# A minibinder on the helical face of an ATPase

The starting design is a 65-residue minibinder that lays two helices against a helical surface of an ATPase from Pseudomonadota.

Target: MYWVIGAVAVVGVVAWLNGEEERACANYHASSHRLSTETRQRQQQIAERRANYAKNQDFYEHIELHHASHLTADALYKELDNHKKIVDIFRRKQQSFGQCIAELKKQRDTAKGSHKQAIREQLQQMREQFNEAKNYLVMLAEQKENQLTDIRQINQATREYKLYIRDHCGQKGRDWYERGVERTRLRSA

Starting design: SPEAEREAERRRAVDAAESWGRRLRELRGQYTEGQRRRDRGYIYDFLRAALPDSPDDELRRLAGL

The binder's first helix runs past target Y60, H67 and L71, while its second reaches target F59, I63, D74, R179 and R183. All structures and changes in binding here are computed, not measured. Each variant is built on the best design so far, the incumbent, and only a winner's substitutions carry forward.

## The two helices and their connecting loop

How do W to Y at position 20 and A to Q at position 49 alter the interaction? Binder W20 rests on target H67, and A49 against target D175 and W176.

Prediction: It is greatly diminished. No reliable pose emerges, but glutamine may be too large for alanine's niche.

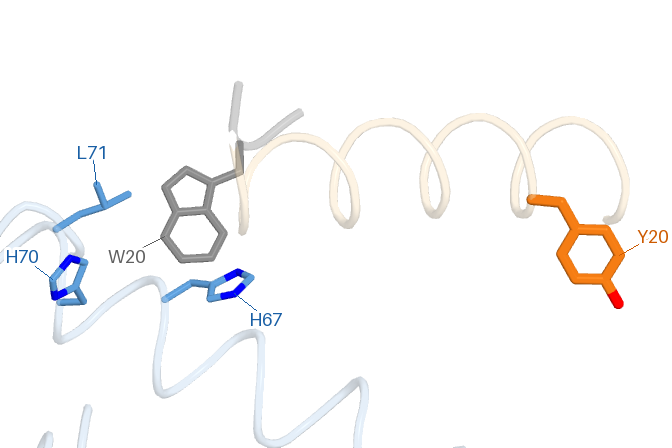
W to Y at position 20, with the old side chain gray, the new one orange, and target H67, H70 and L71 blue. These views use one predicted model apiece and draw its polar contacts as dashes; some don't hold up in repeat predictions, and the text doesn't count them.

Is D to W at position 45, with R to D at position 48, an upgrade? Both original residues touch target R179, and D45 forms a salt bridge with target R183.

Prediction: No, a steep downgrade. The geometry is uncertain, though losing the bridge may outweigh any relief of repulsion between arginines.

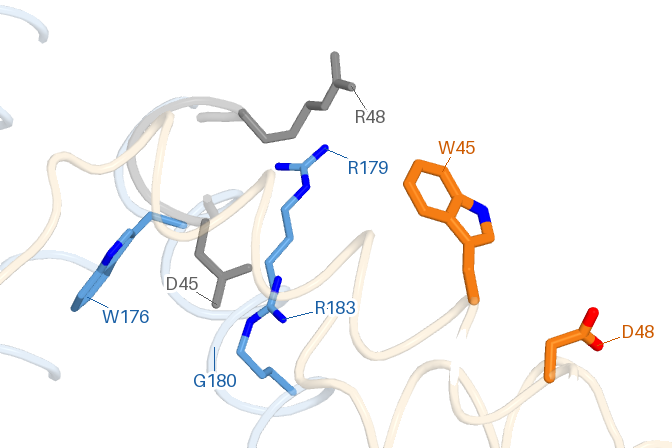
D to W at position 45 and R to D at position 48, near target R179 and R183.

Which is predicted to bind more tightly, the incumbent or a variant with R to F at position 12, G to E at position 41 and D to L at position 45? Binder R12 touches target Y60, while D45 and the G41 backbone engage target R183.

Prediction: The incumbent. The variant cannot be placed reliably, but it too removes an acid suited to the target's arginines.

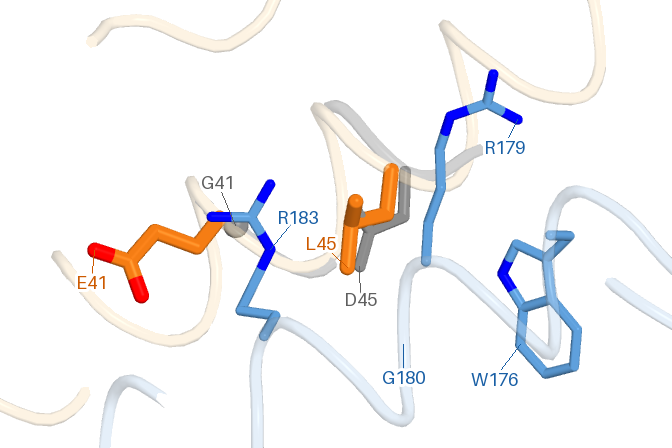
D to L at position 45 and G to E at position 41, near target R179 and R183.

What follows from R to E at position 23 and Y to R at position 31? Binder R23 leans on target L71, and Y31, in the loop, on target D74.

Prediction: The interaction is greatly enhanced, and this becomes the incumbent. Binder R31 forms a salt bridge with target D74, plausibly suiting that acid better than a ring does. Binder E23 only grazes the target, but W20, L24 and Y42 gain contacts with target I63, L71 and H66, respectively. Either substitution could contribute.

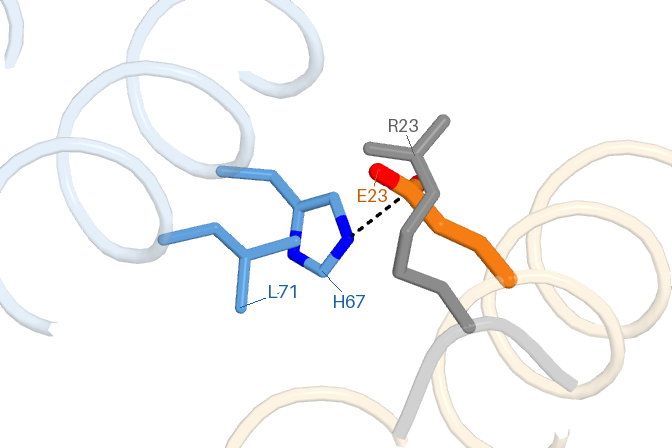
R to E at position 23, near target H67 and L71.

## Around target Y60 and D74

Does A to I at position 13, with R to Q at position 38, improve on the incumbent? Binder A13 sits against target Y60, while R38 hydrogen-bonds to target H70 and pairs with target D74.

Prediction: No, it falls far behind. With no dependable structure, we can only suspect crowding by isoleucine or the loss of arginine's charge.

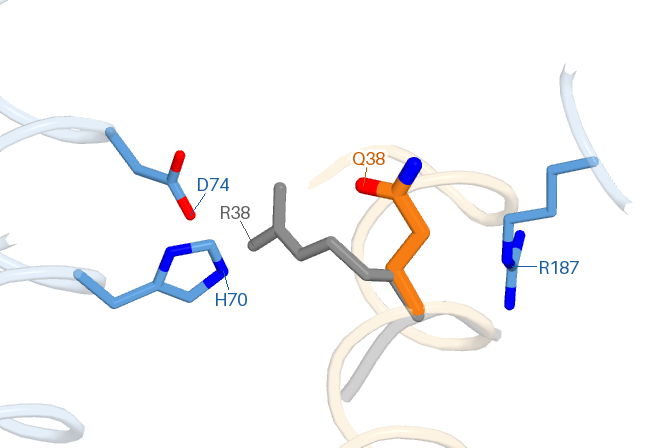
R to Q at position 38, near target H70 and D74.

Which is expected to hold tighter, the incumbent or a variant with R to S at position 12 and R to G at position 38? Binder R12 hydrogen-bonds to target Q57, and R38 bridges to target D74.

Prediction: The incumbent, by far. The pose is unresolved, but both replacements probably lack the reach, and glycine may loosen the second helix.

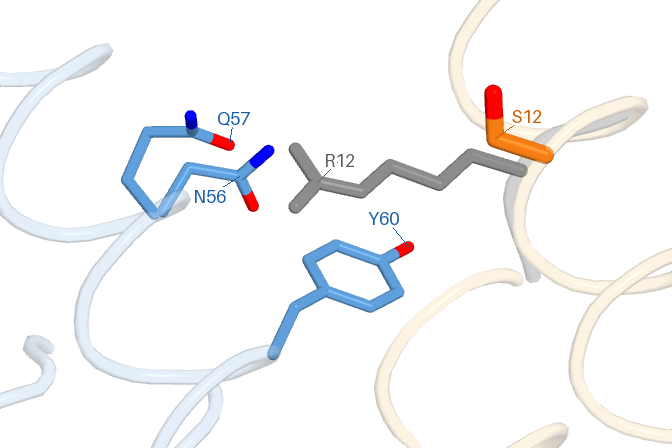
R to S at position 12, near target Q57 and Y60.

How does the interaction respond to E to A at position 9 and W to N at position 20? Binder E9 hydrogen-bonds to target N56 and Y60 and pairs with target K172; W20 covers target I63, E64 and H67.

Prediction: It weakens sharply, leaving no clear pose. The first helix presumably misses the acid, the broad ring, or both.

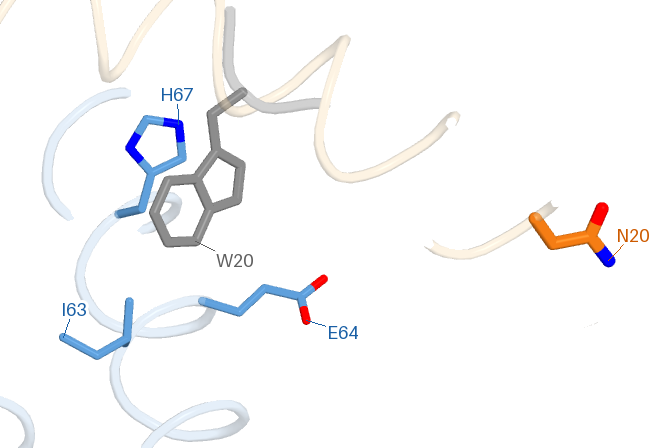
W to N at position 20, near target I63, E64 and H67.

## The second helix and its neighbours

Is it an upgrade to combine Y to E at position 44, F to L at position 46 and R to V at position 48? Binder Y44 skims target R179 and R183, F46 nestles among target F59, Y60 and I63, and R48 lies against target R179.

Prediction: Yes, and all three carry forward. The pose shifts: binder L46 retains target Y60 and I63, V48 meets target R179, and E44 brushes target R183. A more negative surface may suit those arginines, although no substitution is tested alone.

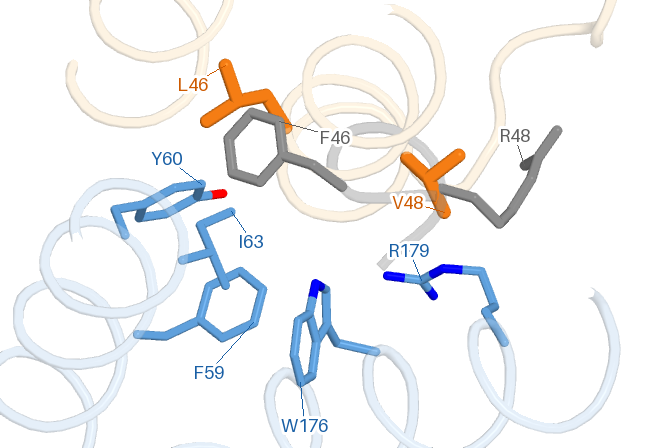
F to L at position 46 and R to V at position 48, near target Y60, I63 and R179.

Which is predicted to bind better, the incumbent or a variant with L to A at position 24 and R to Y at position 38? Binder L24 contacts target L71, and R38 meets target H67, H70 and D74.

Prediction: The incumbent, by a wide margin. The new contacts are uncertain, but alanine offers less nonpolar surface and tyrosine cannot replace a salt bridge.

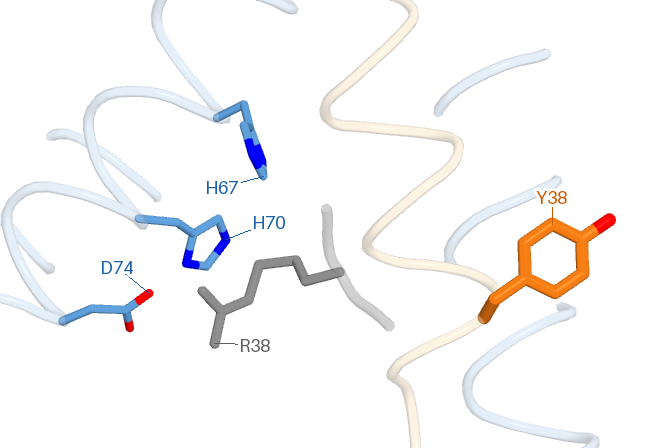
R to Y at position 38, near target H67, H70 and D74.

What happens with A to L at position 13 and A to R at position 49? Binder A13 now grazes target Y60, while A49 touches target F59 and Y60 and offers its backbone to target K172.

Prediction: The interaction is much diminished. No trustworthy pose results; both side chains may be too bulky, and the target's lysine could repel arginine.

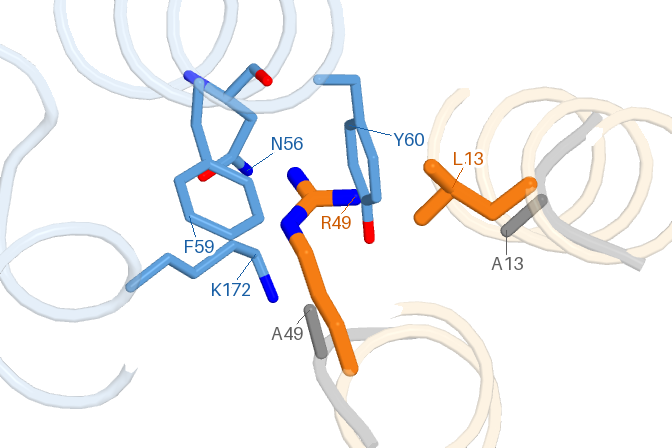
A to R at position 49 and A to L at position 13, near target F59, Y60 and K172.

Is R to Q at position 37, with Y to N at position 42, a step up? Binder R37 sits by the like-charged target R187, and Y42 spans target I63, E64 and H67.

Prediction: No, a long step down. The placement is unclear, but losing the ring may cost more than easing repulsion saves.

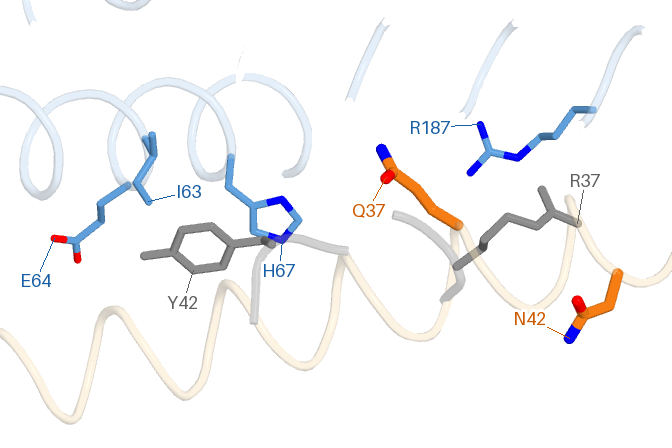
Y to N at position 42 and R to Q at position 37, near target I63, H67 and R187.

Which has the tighter computed grip, the incumbent or a variant with R to S at position 12 and Y to F at position 42? Binder R12 scarcely reaches target Y53 and Q57, while Y42 lies across target I63, E64 and H67.

Prediction: The incumbent, by far. The earlier contacts do not readily explain this, since the ring survives, and the variant has no reliable pose to inspect.

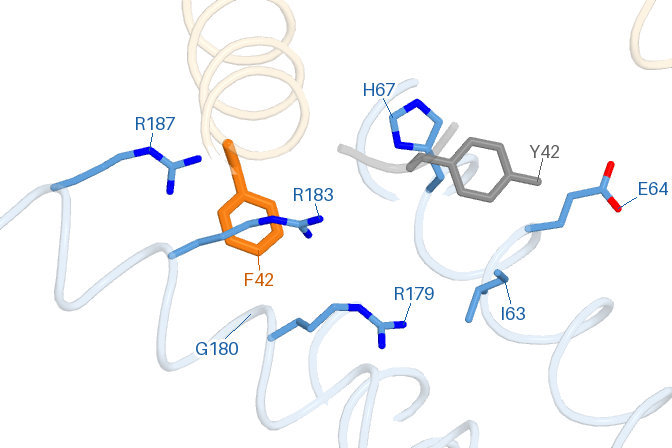
Y to F at position 42, near target I63, E64 and H67.

## In and around the target's nonpolar patch

How do G to K at position 21, D to N at position 39 and L to F at position 46 affect the interaction? Binder G21 has no lasting target contact, D39 hydrogen-bonds to target H67, and L46 touches target Y60 and I63.

Prediction: It is severely weakened. Without a credible pose, the cause stays open.

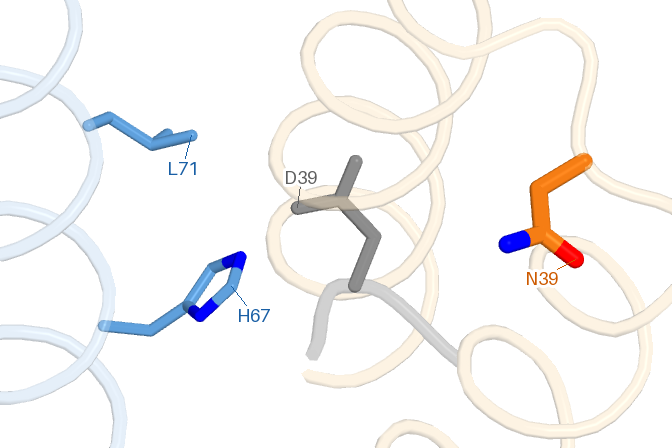
D to N at position 39, near target H67 and L71.

Is R to A at position 28, with L to F at position 46, an upgrade? Binder R28 has no steady partner on the target, and L46 rests on target Y60 and I63.

Prediction: No, a large downgrade, with no settled pose. The known contacts offer no explanation.

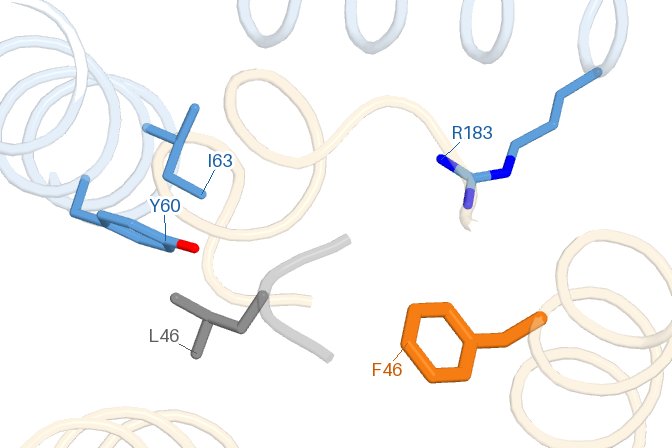
L to F at position 46, near target Y60, I63 and R183.

Which is expected to bind more tightly, the incumbent or a variant with A to I at position 16 and L to F at position 46? Binder A16 makes no consistent target contact, while L46 meets target Y60 and I63.

Prediction: The variant, which becomes the incumbent. Binder I16 reaches target Y60 and E64, F46 adds target F59, and W20 hydrogen-bonds to target H67. Since phenylalanine also appears in the two preceding losers, the gain probably depends on isoleucine filling a gap, alone or together with the ring.

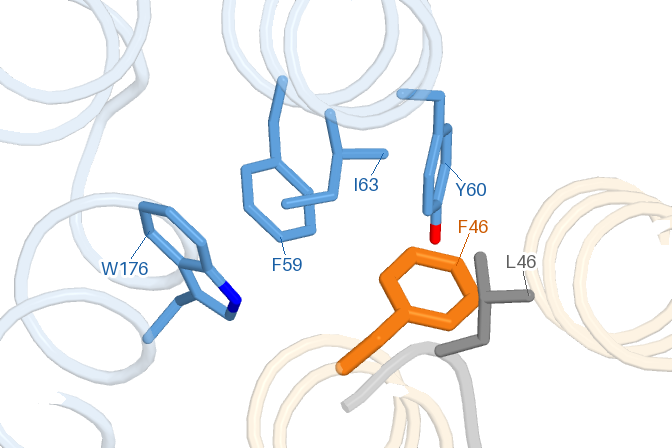
L to F at position 46, near target F59, Y60 and I63.

What is the effect of A to I at position 13 and F to Q at position 46? Both original residues press on target Y60, and F46 also on target F59 and I63.

Prediction: The interaction is greatly diminished. The arrangement is doubtful, but polar glutamine probably suits this patch poorly, and isoleucine may crowd it.

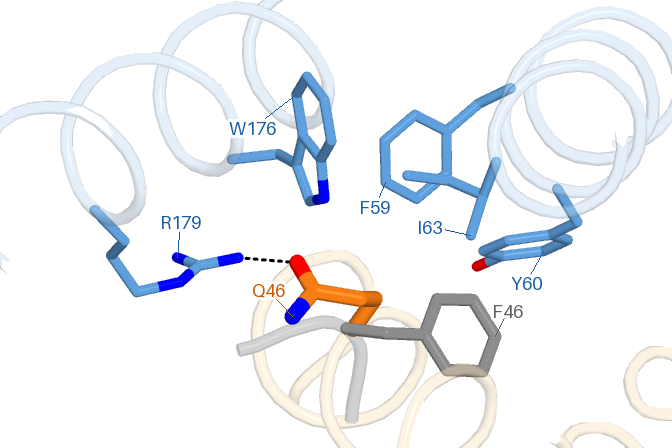
F to Q at position 46, near target F59, Y60 and I63.

Does P to L at position 2, with A to E at position 50, improve modelled binding? Binder P2 just brushes target R49, and the A50 backbone hydrogen-bonds to target K172.

Prediction: No, it is far worse. No firm pose shows why, though a nearby lysine evidently does not guarantee that an added acid helps.

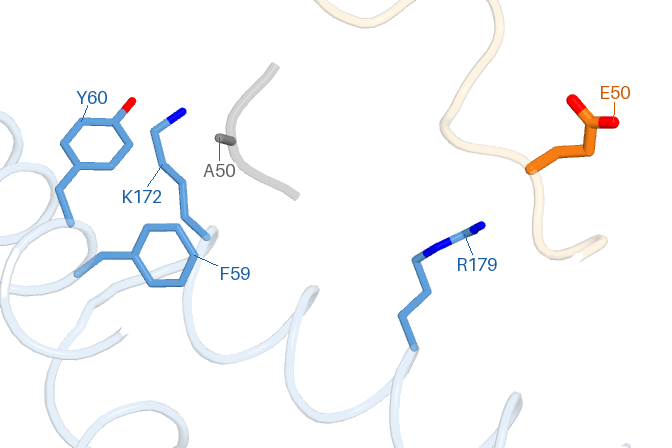
A to E at position 50, near target F59, Y60 and K172.

## The whole interface

The best design is predicted to bind far better than the start. It carries A to I at position 16, R to E at position 23, Y to R at position 31, Y to E at position 44 and R to V at position 48.

Final design: SPEAEREAERRRAVDIAESWGRELRELRGQRTEGQRRRDRGYIEDFLVAALPDSPDDELRRLAGL

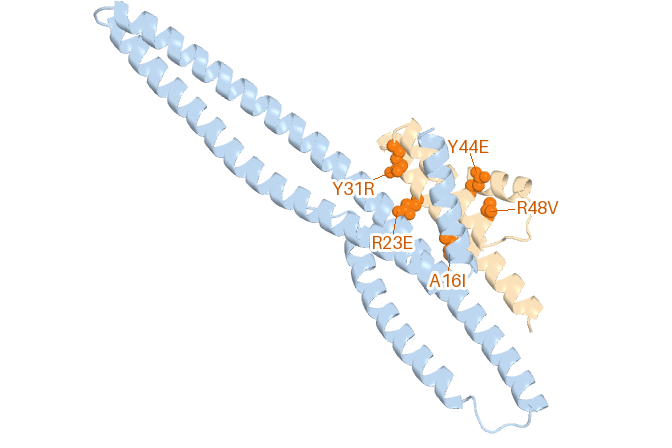
The final complex, with the target pale blue, the binder pale orange and side chains that differ from the start as orange spheres.

The predictions favor nonpolar and aromatic packing through the middle of the site: binder I16 and F46 around target Y60, W20 and Y42 over target I63 and H67, and L24 on target L71. Leucine also serves at position 46 in one winning variant.

Around that core they favor complementary polar groups: binder R31 and R38 for target D74, E44 and D45 for target R179 and R183, with neutral V48 alongside, and E9 and R12 for hydrogen bonds to target N56 and Q57.

They disfavor enlarging binder alanines 13, 49 and 50, removing the charges at positions 38 and 45, or replacing the rings at positions 20, 42 and 46 with polar amides. Because every variant combines substitutions, each preference remains an inference.